Engineer: The target is the molybdopterin synthase sulfur carrier subunit from Betaproteobacteria.

Target sequence: MKIRILFFASLREQLGTGAEEIELPADVATVSALRAHLKARGGAYAKAFADKSLVRIAVNQEMVSPADAVKQGDEVAFFPPVTGG

Starting minibinder: PLSRRELRRELARRLAASFEASEDPDELYERRYRLVFDYARRNGYSEAAADRIADKFLYFVYRRQDELDEILRDPRAQRRFLRLVLRWVDRQVR

Computed backbone of the complex, before any changes:
Amino acid sequence: MKIRILFFASLREQLGTGAEEIELPADVATVSALRAHLKARGGAYAKAFADKSLVRIAVNQEMVSPADAVKQGDEVAFFPPVTGG
Amino acid sequence: PLSRRELRRELARRLAASFEASEDPDELYERRYRLVFDYARRNGYSEAAADRIADKFLYFVYRRQDELDEILRDPRAQRRFLRLVLRWVDRQVR
């Protein structure tokens, strides 16, 4: 499964890129599984996606929940929280 | 109270200023969120609706974050981008 990932604001700086295309393993089919997959890369990804990190996630421009599906061709954006959110 | 036109003009002014700002990326991101959230709230939208509008606004803008970097260098591009952004906001906030 191939998806496009976007990293907004400070995540772009932390990770050194604002976008990437990724081929996902068959068992990575939810938002939470994708976040864990990125965290497992280690380094800056482990820090950015640590369990306590408040990161907001959109799939195809709609805010999503951790249980929501990720499908072939989806665009997934990760971005920082907002105050009072 | 400010008219709808006055609120929109103030939004345009503050968004334009945010494109010229040189501060922490997350502070700019938060400031842009707050500008659109407050604008929607002042136009009668619920807190939940204003949050959704502001989130979609940020997505719209930050999908173009390479263009944002270029805007700091070209006043004509900055004006075009501001018009694009405000036209998008006008479709969301009625």
């Amino acid at each position: 499964m191939k998806i496009r990932i976007l990293f907004f604001a400070s995540l772009r700086e932390q990770l050194g890129t604002g976008a990437e295309e990724i081929e996902l393993p068959a068992d990575v089919a939810t938002v939470s599984a994708l976040r864990a997959h990125l965290k497992a890369r280690g380094g800056a990804y482990a820090k950015a996606f640590a369990d306590k990190s408040l990161v907001r996630i959109a799939v195809n421009q709609e805010m999503v929940s951790p249980a929501d599906a990720v499908k072939q061709g989806d665009e997934v954006a990760f971005f920082p929280p907002v105050t009072g959110g | 109270p400010l008219s709808r036109r006055e609120l929109r003009r103030e939004l345009a002014r503050r968004l334009a200023a945010s494109f010229e700002a040189s501060e922490d990326p997350d502070e700019l991101y938060e400031r842009r969120y707050r500008l659109v959230f407050d604008y929607a709230r002042r136009n009668g939208y619920s807190e939940a609706a204003a949050d959704r509008i502001a989130d979609k606004f940020l997505y719209f803008v930050y999908r173009r974050q390479d263009e944002l970097d270029e805007i700091l260098r070209d006043p004509r591009a900055q004006r075009r981008f501001l018009r694009l952004v405000l036209r998008w906001v006008d479709r969301q906030v009625r």

Analyst: All structures and outcomes here come from a prediction model, with nothing measured in a lab.

Engineer: The first variant changes the binder's E to L at position 30 and Y to N at position 59. E30, in helix 2, lies against the target's V82 and hydrogen bonds to T83. Y59, in helix 3, covers target L6, F8, A58, Q61 and A77 and hydrogen bonds to E75. What happens?

Analyst: The pair is predicted to be harmful, and the binder has no reliable placement. Leucine cannot make the glutamate's hydrogen bonds, and asparagine is small and polar for a largely nonpolar patch. Either could be responsible.

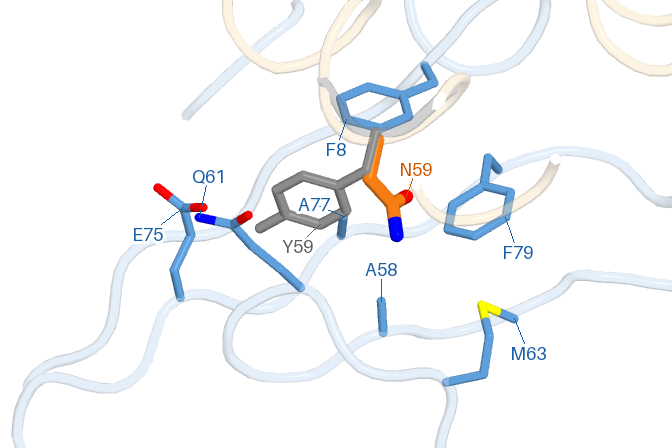
Y to N at position 59, overlaid on the parent's pose near target F8, A58 and A77, with the old side chain gray, the new one orange and target residues blue. Here and below, any dashes link polar atoms that lie close in one sampled model; the text follows the consensus of the predictions, so the two can differ.

Engineer: What about L to K at position 58, in helix 3? The leucine only grazes target F8 and V82.

Analyst: That is predicted to be harmful, leaving the pose uncertain. Such light contacts explain little, though a charge may be unwelcome beside these nonpolar groups.

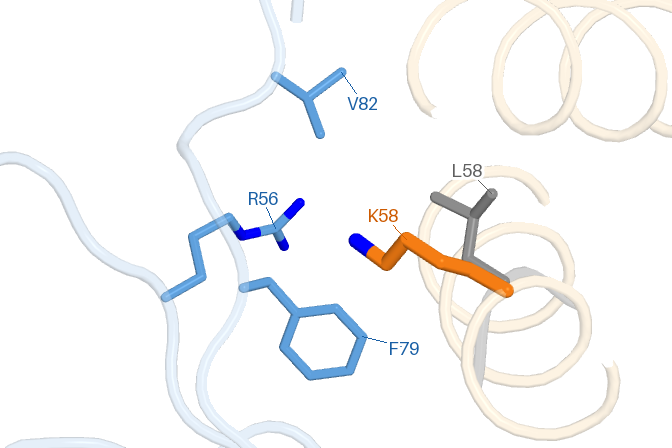
L to K at position 58, with target R56, F79 and V82.

Engineer: Take D to E at position 26 with Y to Q at position 62. D26, in helix 2, hydrogen bonds to the side chain and backbone of target S10 and touches P80. Y62, in helix 3, rests on target F8.

Analyst: Together they are predicted to be very harmful, with no dependable pose. The longer acid may overshoot S10, and glutamine offers F8 no aromatic ring, but these effects can't be separated here.

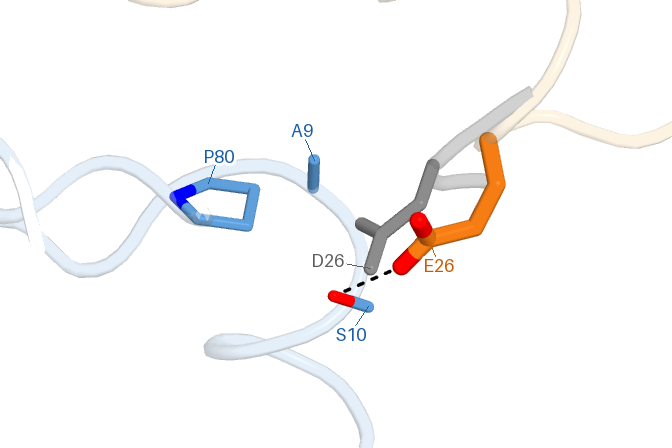
D to E at position 26, with target A9, S10 and P80.

Engineer: And E to Q at position 30, with Y to N at position 59 again? The old residues hold the target's V82 and T83 and the patch around F8, respectively.

Analyst: This is predicted to be severely harmful, and the model cannot settle on a complex. Glutamine preserves size and hydrogen bonding ability, so suspicion falls on the shared asparagine, although it never appears alone.

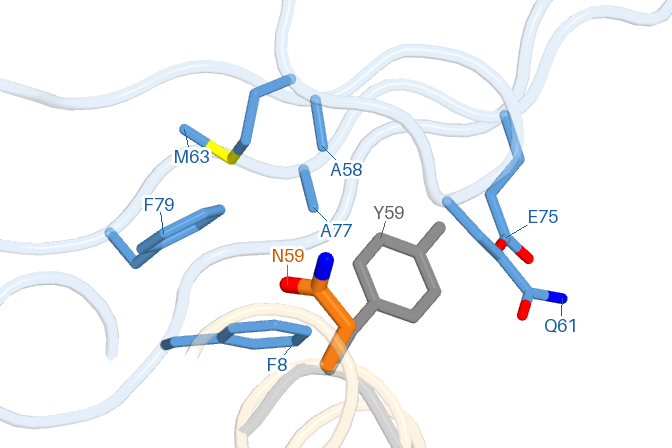
Y to N at position 59, superimposed on the parent's pose beside target F8, A58, Q61 and A77.

Engineer: How does D to Q at position 51 fare? That helix 3 aspartate only brushes target R56.

Analyst: It is predicted to be helpful, and this variant becomes the parent. Q51 itself hardly reaches target G85. Elsewhere, binder Y29 gains a hydrogen bond to the P80 backbone and Y59 meets F79, while some packing on A9 and S10 goes. A small repositioning may be the benefit, since the glutamine's own contact doesn't account for it.

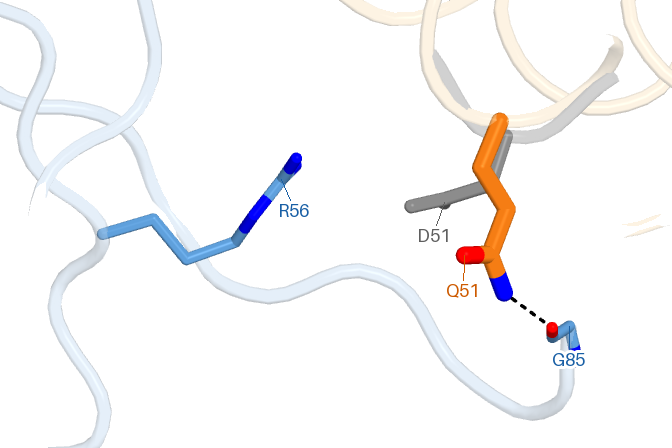
D to Q at position 51, with target R56 and G85.

Engineer: Next is Y to L at position 29 with D to T at position 55. Y29, in helix 2, sits against target A9, F79, P80 and V82, hydrogen bonding to R56 and the P80 backbone. D55, in helix 3, forms a salt bridge with R56 and touches M63.

Analyst: The combination is predicted to be very helpful, so both changes enter the parent. L29 nestles against target F8, A9, F79 and P80, T55 leans on Q61, and binder Q51 now reaches M63. Leucine may fit that nonpolar surface well enough to outweigh the lost polar contacts, but the threonine could contribute too.

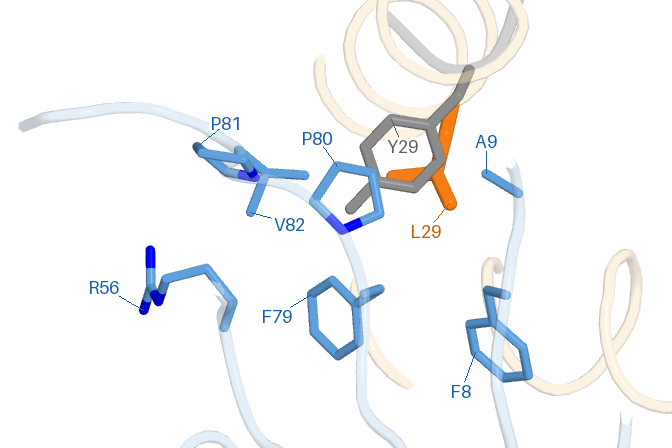
Y to L at position 29, with target F8, A9, R56, F79 and P80.

Engineer: Suppose we combine L to Y at position 29 with Y to Q at position 62. Both old residues touch target F8, and L29 also meets A9, F79 and P80.

Analyst: That is predicted to be strongly harmful. Y29 regains its P80 backbone bond but loses F8. Q62 still touches F8 and hydrogen bonds to the target's F7 backbone, while binder T55 leaves Q61 and Y59 leaves A58. New hydrogen bonds seem a poor substitute for nonpolar fit, though the blame can't be divided.

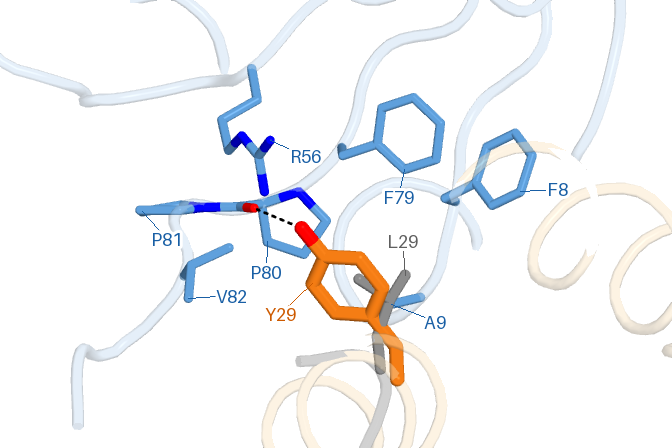
L to Y at position 29, with target F8, A9, F79 and P80.

Engineer: What of R to N at position 34 with Y to F at position 59? R34, in helix 2, scarcely meets target T83. Y59 now covers L6, F8, A58, Q61, E75 and A77, hydrogen bonding to the A58 and A77 backbones.

Analyst: These are predicted to be helpful, and both carry forward. N34 hydrogen bonds to target T83 and the G84 backbone, and binder Y33 gains contact with G84. F59 keeps the same packing without a hydroxyl. The short amide may steady the target's tail, but neither change is isolated.

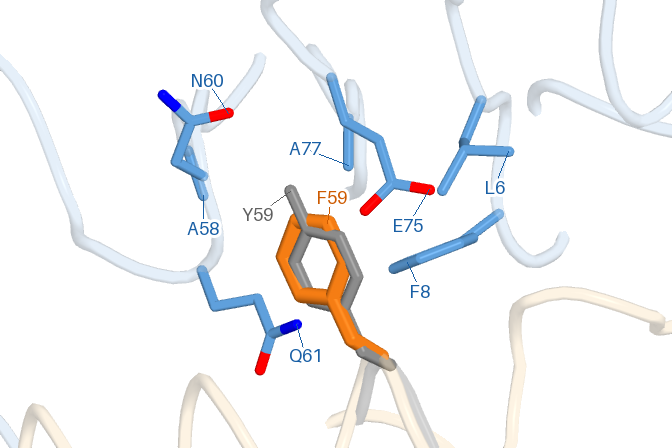
Y to F at position 59, with target L6, F8, A58, Q61, E75 and A77.

Engineer: Consider F to Y at position 59 with Q to E at position 65. F59 covers that same patch. Q65, in helix 4, touches target R12 and hydrogen bonds to the A9 backbone.

Analyst: They are predicted to be harmless but no improvement, so the parent stays. Y59 recovers its backbone bonds and loses F8, while E65 keeps the glutamine's contacts and adds a salt bridge to R12. Either ring seems acceptable, unless the two changes offset each other.

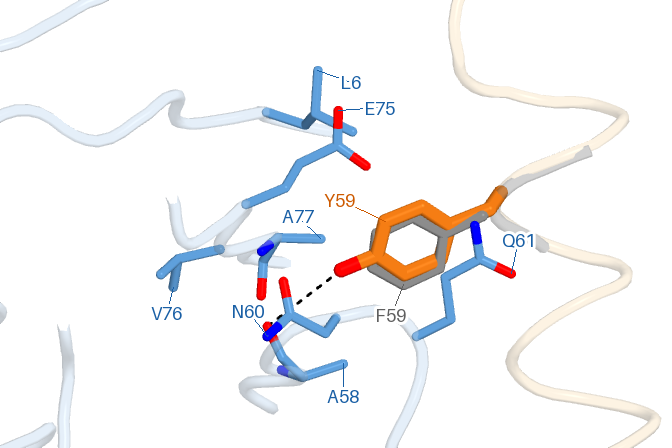
F to Y at position 59, with target L6, A58, Q61, E75 and A77.

Engineer: And N to S at position 34 alone? The asparagine bonds to target T83 and G84.

Analyst: It is predicted to be harmless, and the parent is unchanged. S34 hydrogen bonds to the T83 backbone, while binder E30 loses its own bond there and its contact with V82. Apparently a small polar residue suffices, and the exact bonding pattern is flexible.

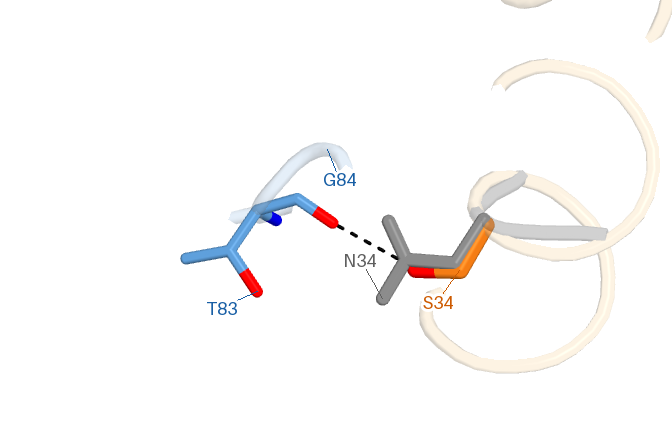
N to S at position 34, with target T83 and G84.

Engineer: Now R to I at position 52 with Q to K at position 65. R52, in helix 3, skims target Q61 and E62, and Q65 contacts A9 and R12.

Analyst: The prediction is very harmful. I52 makes no lasting contact, and binder Q51 slips off M63. K65 loses the A9 bond and puts a positive charge beside target R12. Repulsion is the likelier cause, given how little R52 touched.

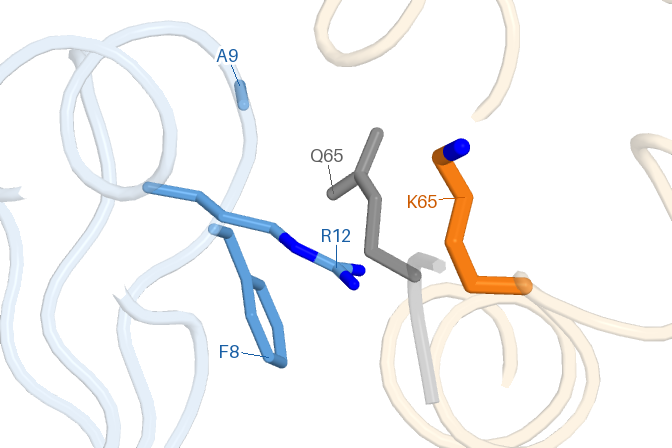
Q to K at position 65, with target F8, A9 and R12.

Engineer: What does D to F at position 26 do? The aspartate hydrogen bonds to target S10 and sits against P80.

Analyst: By itself it is predicted to be highly harmful, with no trustworthy pose. Phenylalanine cannot accept those bonds and may crowd the site. With the earlier glutamate variant, this suggests a need for both short reach and polarity.

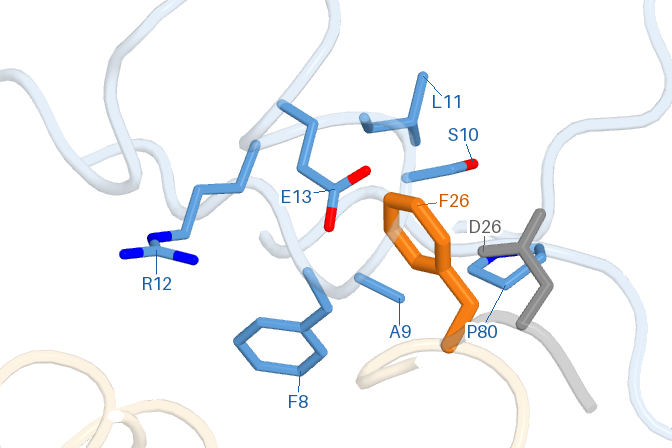
D to F at position 26, laid over the parent's pose near target A9, S10 and P80.

Engineer: How about Y to H at position 62, where the tyrosine lies on target F8?

Analyst: This too is predicted to be very harmful. H62 touches target L6, F8 and G18 and bonds to the G18 backbone, but binder L29 loses F8 and F79, and Q51 loses M63. The smaller, more polar ring may shift the binder away from its central packing. That also casts suspicion on the glutamine in earlier variants here.

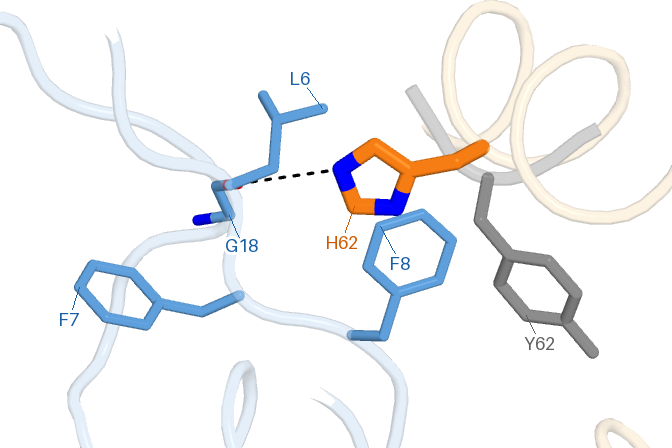
Y to H at position 62, with target L6, F7, F8 and G18.

Engineer: Then F to L at position 37? This helix 2 ring lies over target G84 and G85.

Analyst: The swap is predicted to be harmless, without displacing the parent. L37 keeps only G84, while binder Y33 loses G84 and Q51 loses M63. Covering the very tip of the tail appears to matter little.

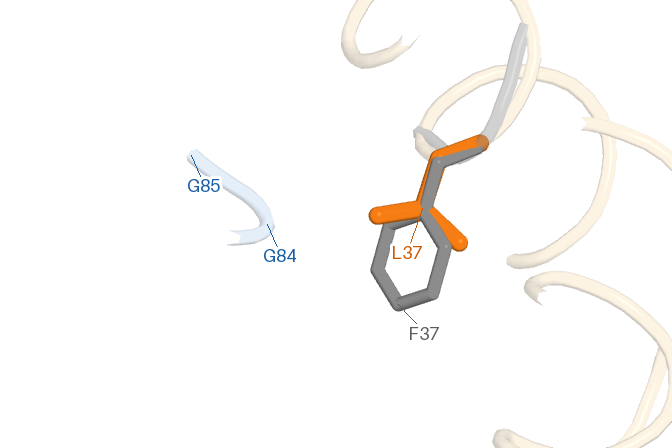
F to L at position 37, with target G84 and G85.

Engineer: Take R to V at position 63 with Q to R at position 65. R63, in helix 3, forms a salt bridge with target E75, and Q65 meets A9 and R12.

Analyst: A strongly harmful effect is predicted. V63 gives up the salt bridge and only grazes target L6 and F8. R65 touches R12 and G18 but loses the A9 bond, and binder N34 lets go of T83. Like charges beside R12 echo the lysine variant, though the missing salt bridge may also count.

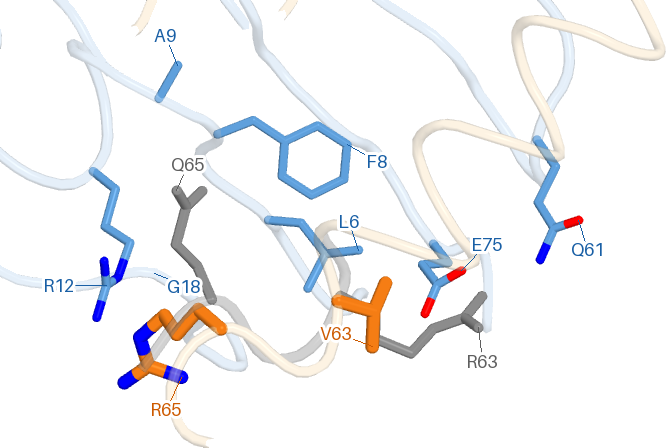
Q to R at position 65 and R to V at position 63, with target L6, F8, R12 and E75.

Engineer: And F to N at position 37 with R to L at position 52? F37 covers target G84 and G85, while R52 lightly meets Q61 and E62.

Analyst: The pair is predicted to be harmless, with no gain, so the parent remains. N37 hardly contacts the glycines, L52 rests on E62, and binder Y33 and N34 lose G84 and T83, respectively. Both positions look tolerant, which further implicates K65 over I52 in that earlier pair.

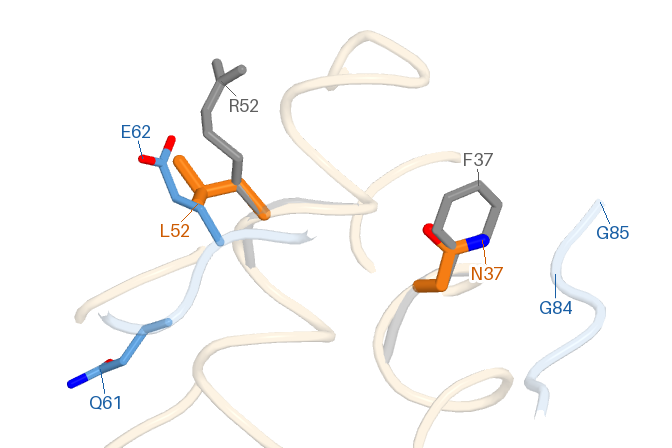
F to N at position 37 and R to L at position 52, with target Q61, E62, G84 and G85.

Engineer: Which design comes out best overall?

Analyst: The current parent, with L29, N34, Q51, T55 and F59. Its predicted interface is confident and much better than the starting one.

Final sequence: PLSRRELRRELARRLAASFEASEDPDELLERRYNLVFDYARRNGYSEAAAQRIATKFLFFVYRRQDELDEILRDPRAQRRFLRLVLRWVDRQVR

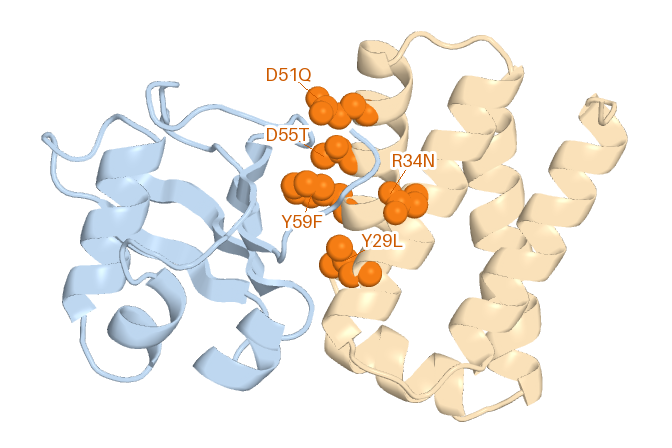
The final complex, with the target pale blue, the binder pale orange and side chains that differ from the start as orange spheres.

Engineer: What does this target want from a binder?

Analyst: The predictions favor nonpolar cover around target F8, F79 and the neighboring strands, supplied by binder L29, L58, Y62 and an aromatic ring at 59. Around that core, they favor a short aspartate at 26 for target S10, glutamine over aspartate at 51, and T55 alongside L29.

For target R12, glutamine or glutamate at binder position 65 fits, beside the salt bridges from D66 and D69, which were never varied. Binder R63 pairs with target E75, and E30 and a small polar residue at 34 hold the tail around T83, though R63 and E30 were never changed alone. Positions 37 and 52 appear forgiving.

The predictions argue against a positive charge at 65, lysine at 58, extra length or bulk at 26, and smaller polar replacements for the rings at 59 and 62.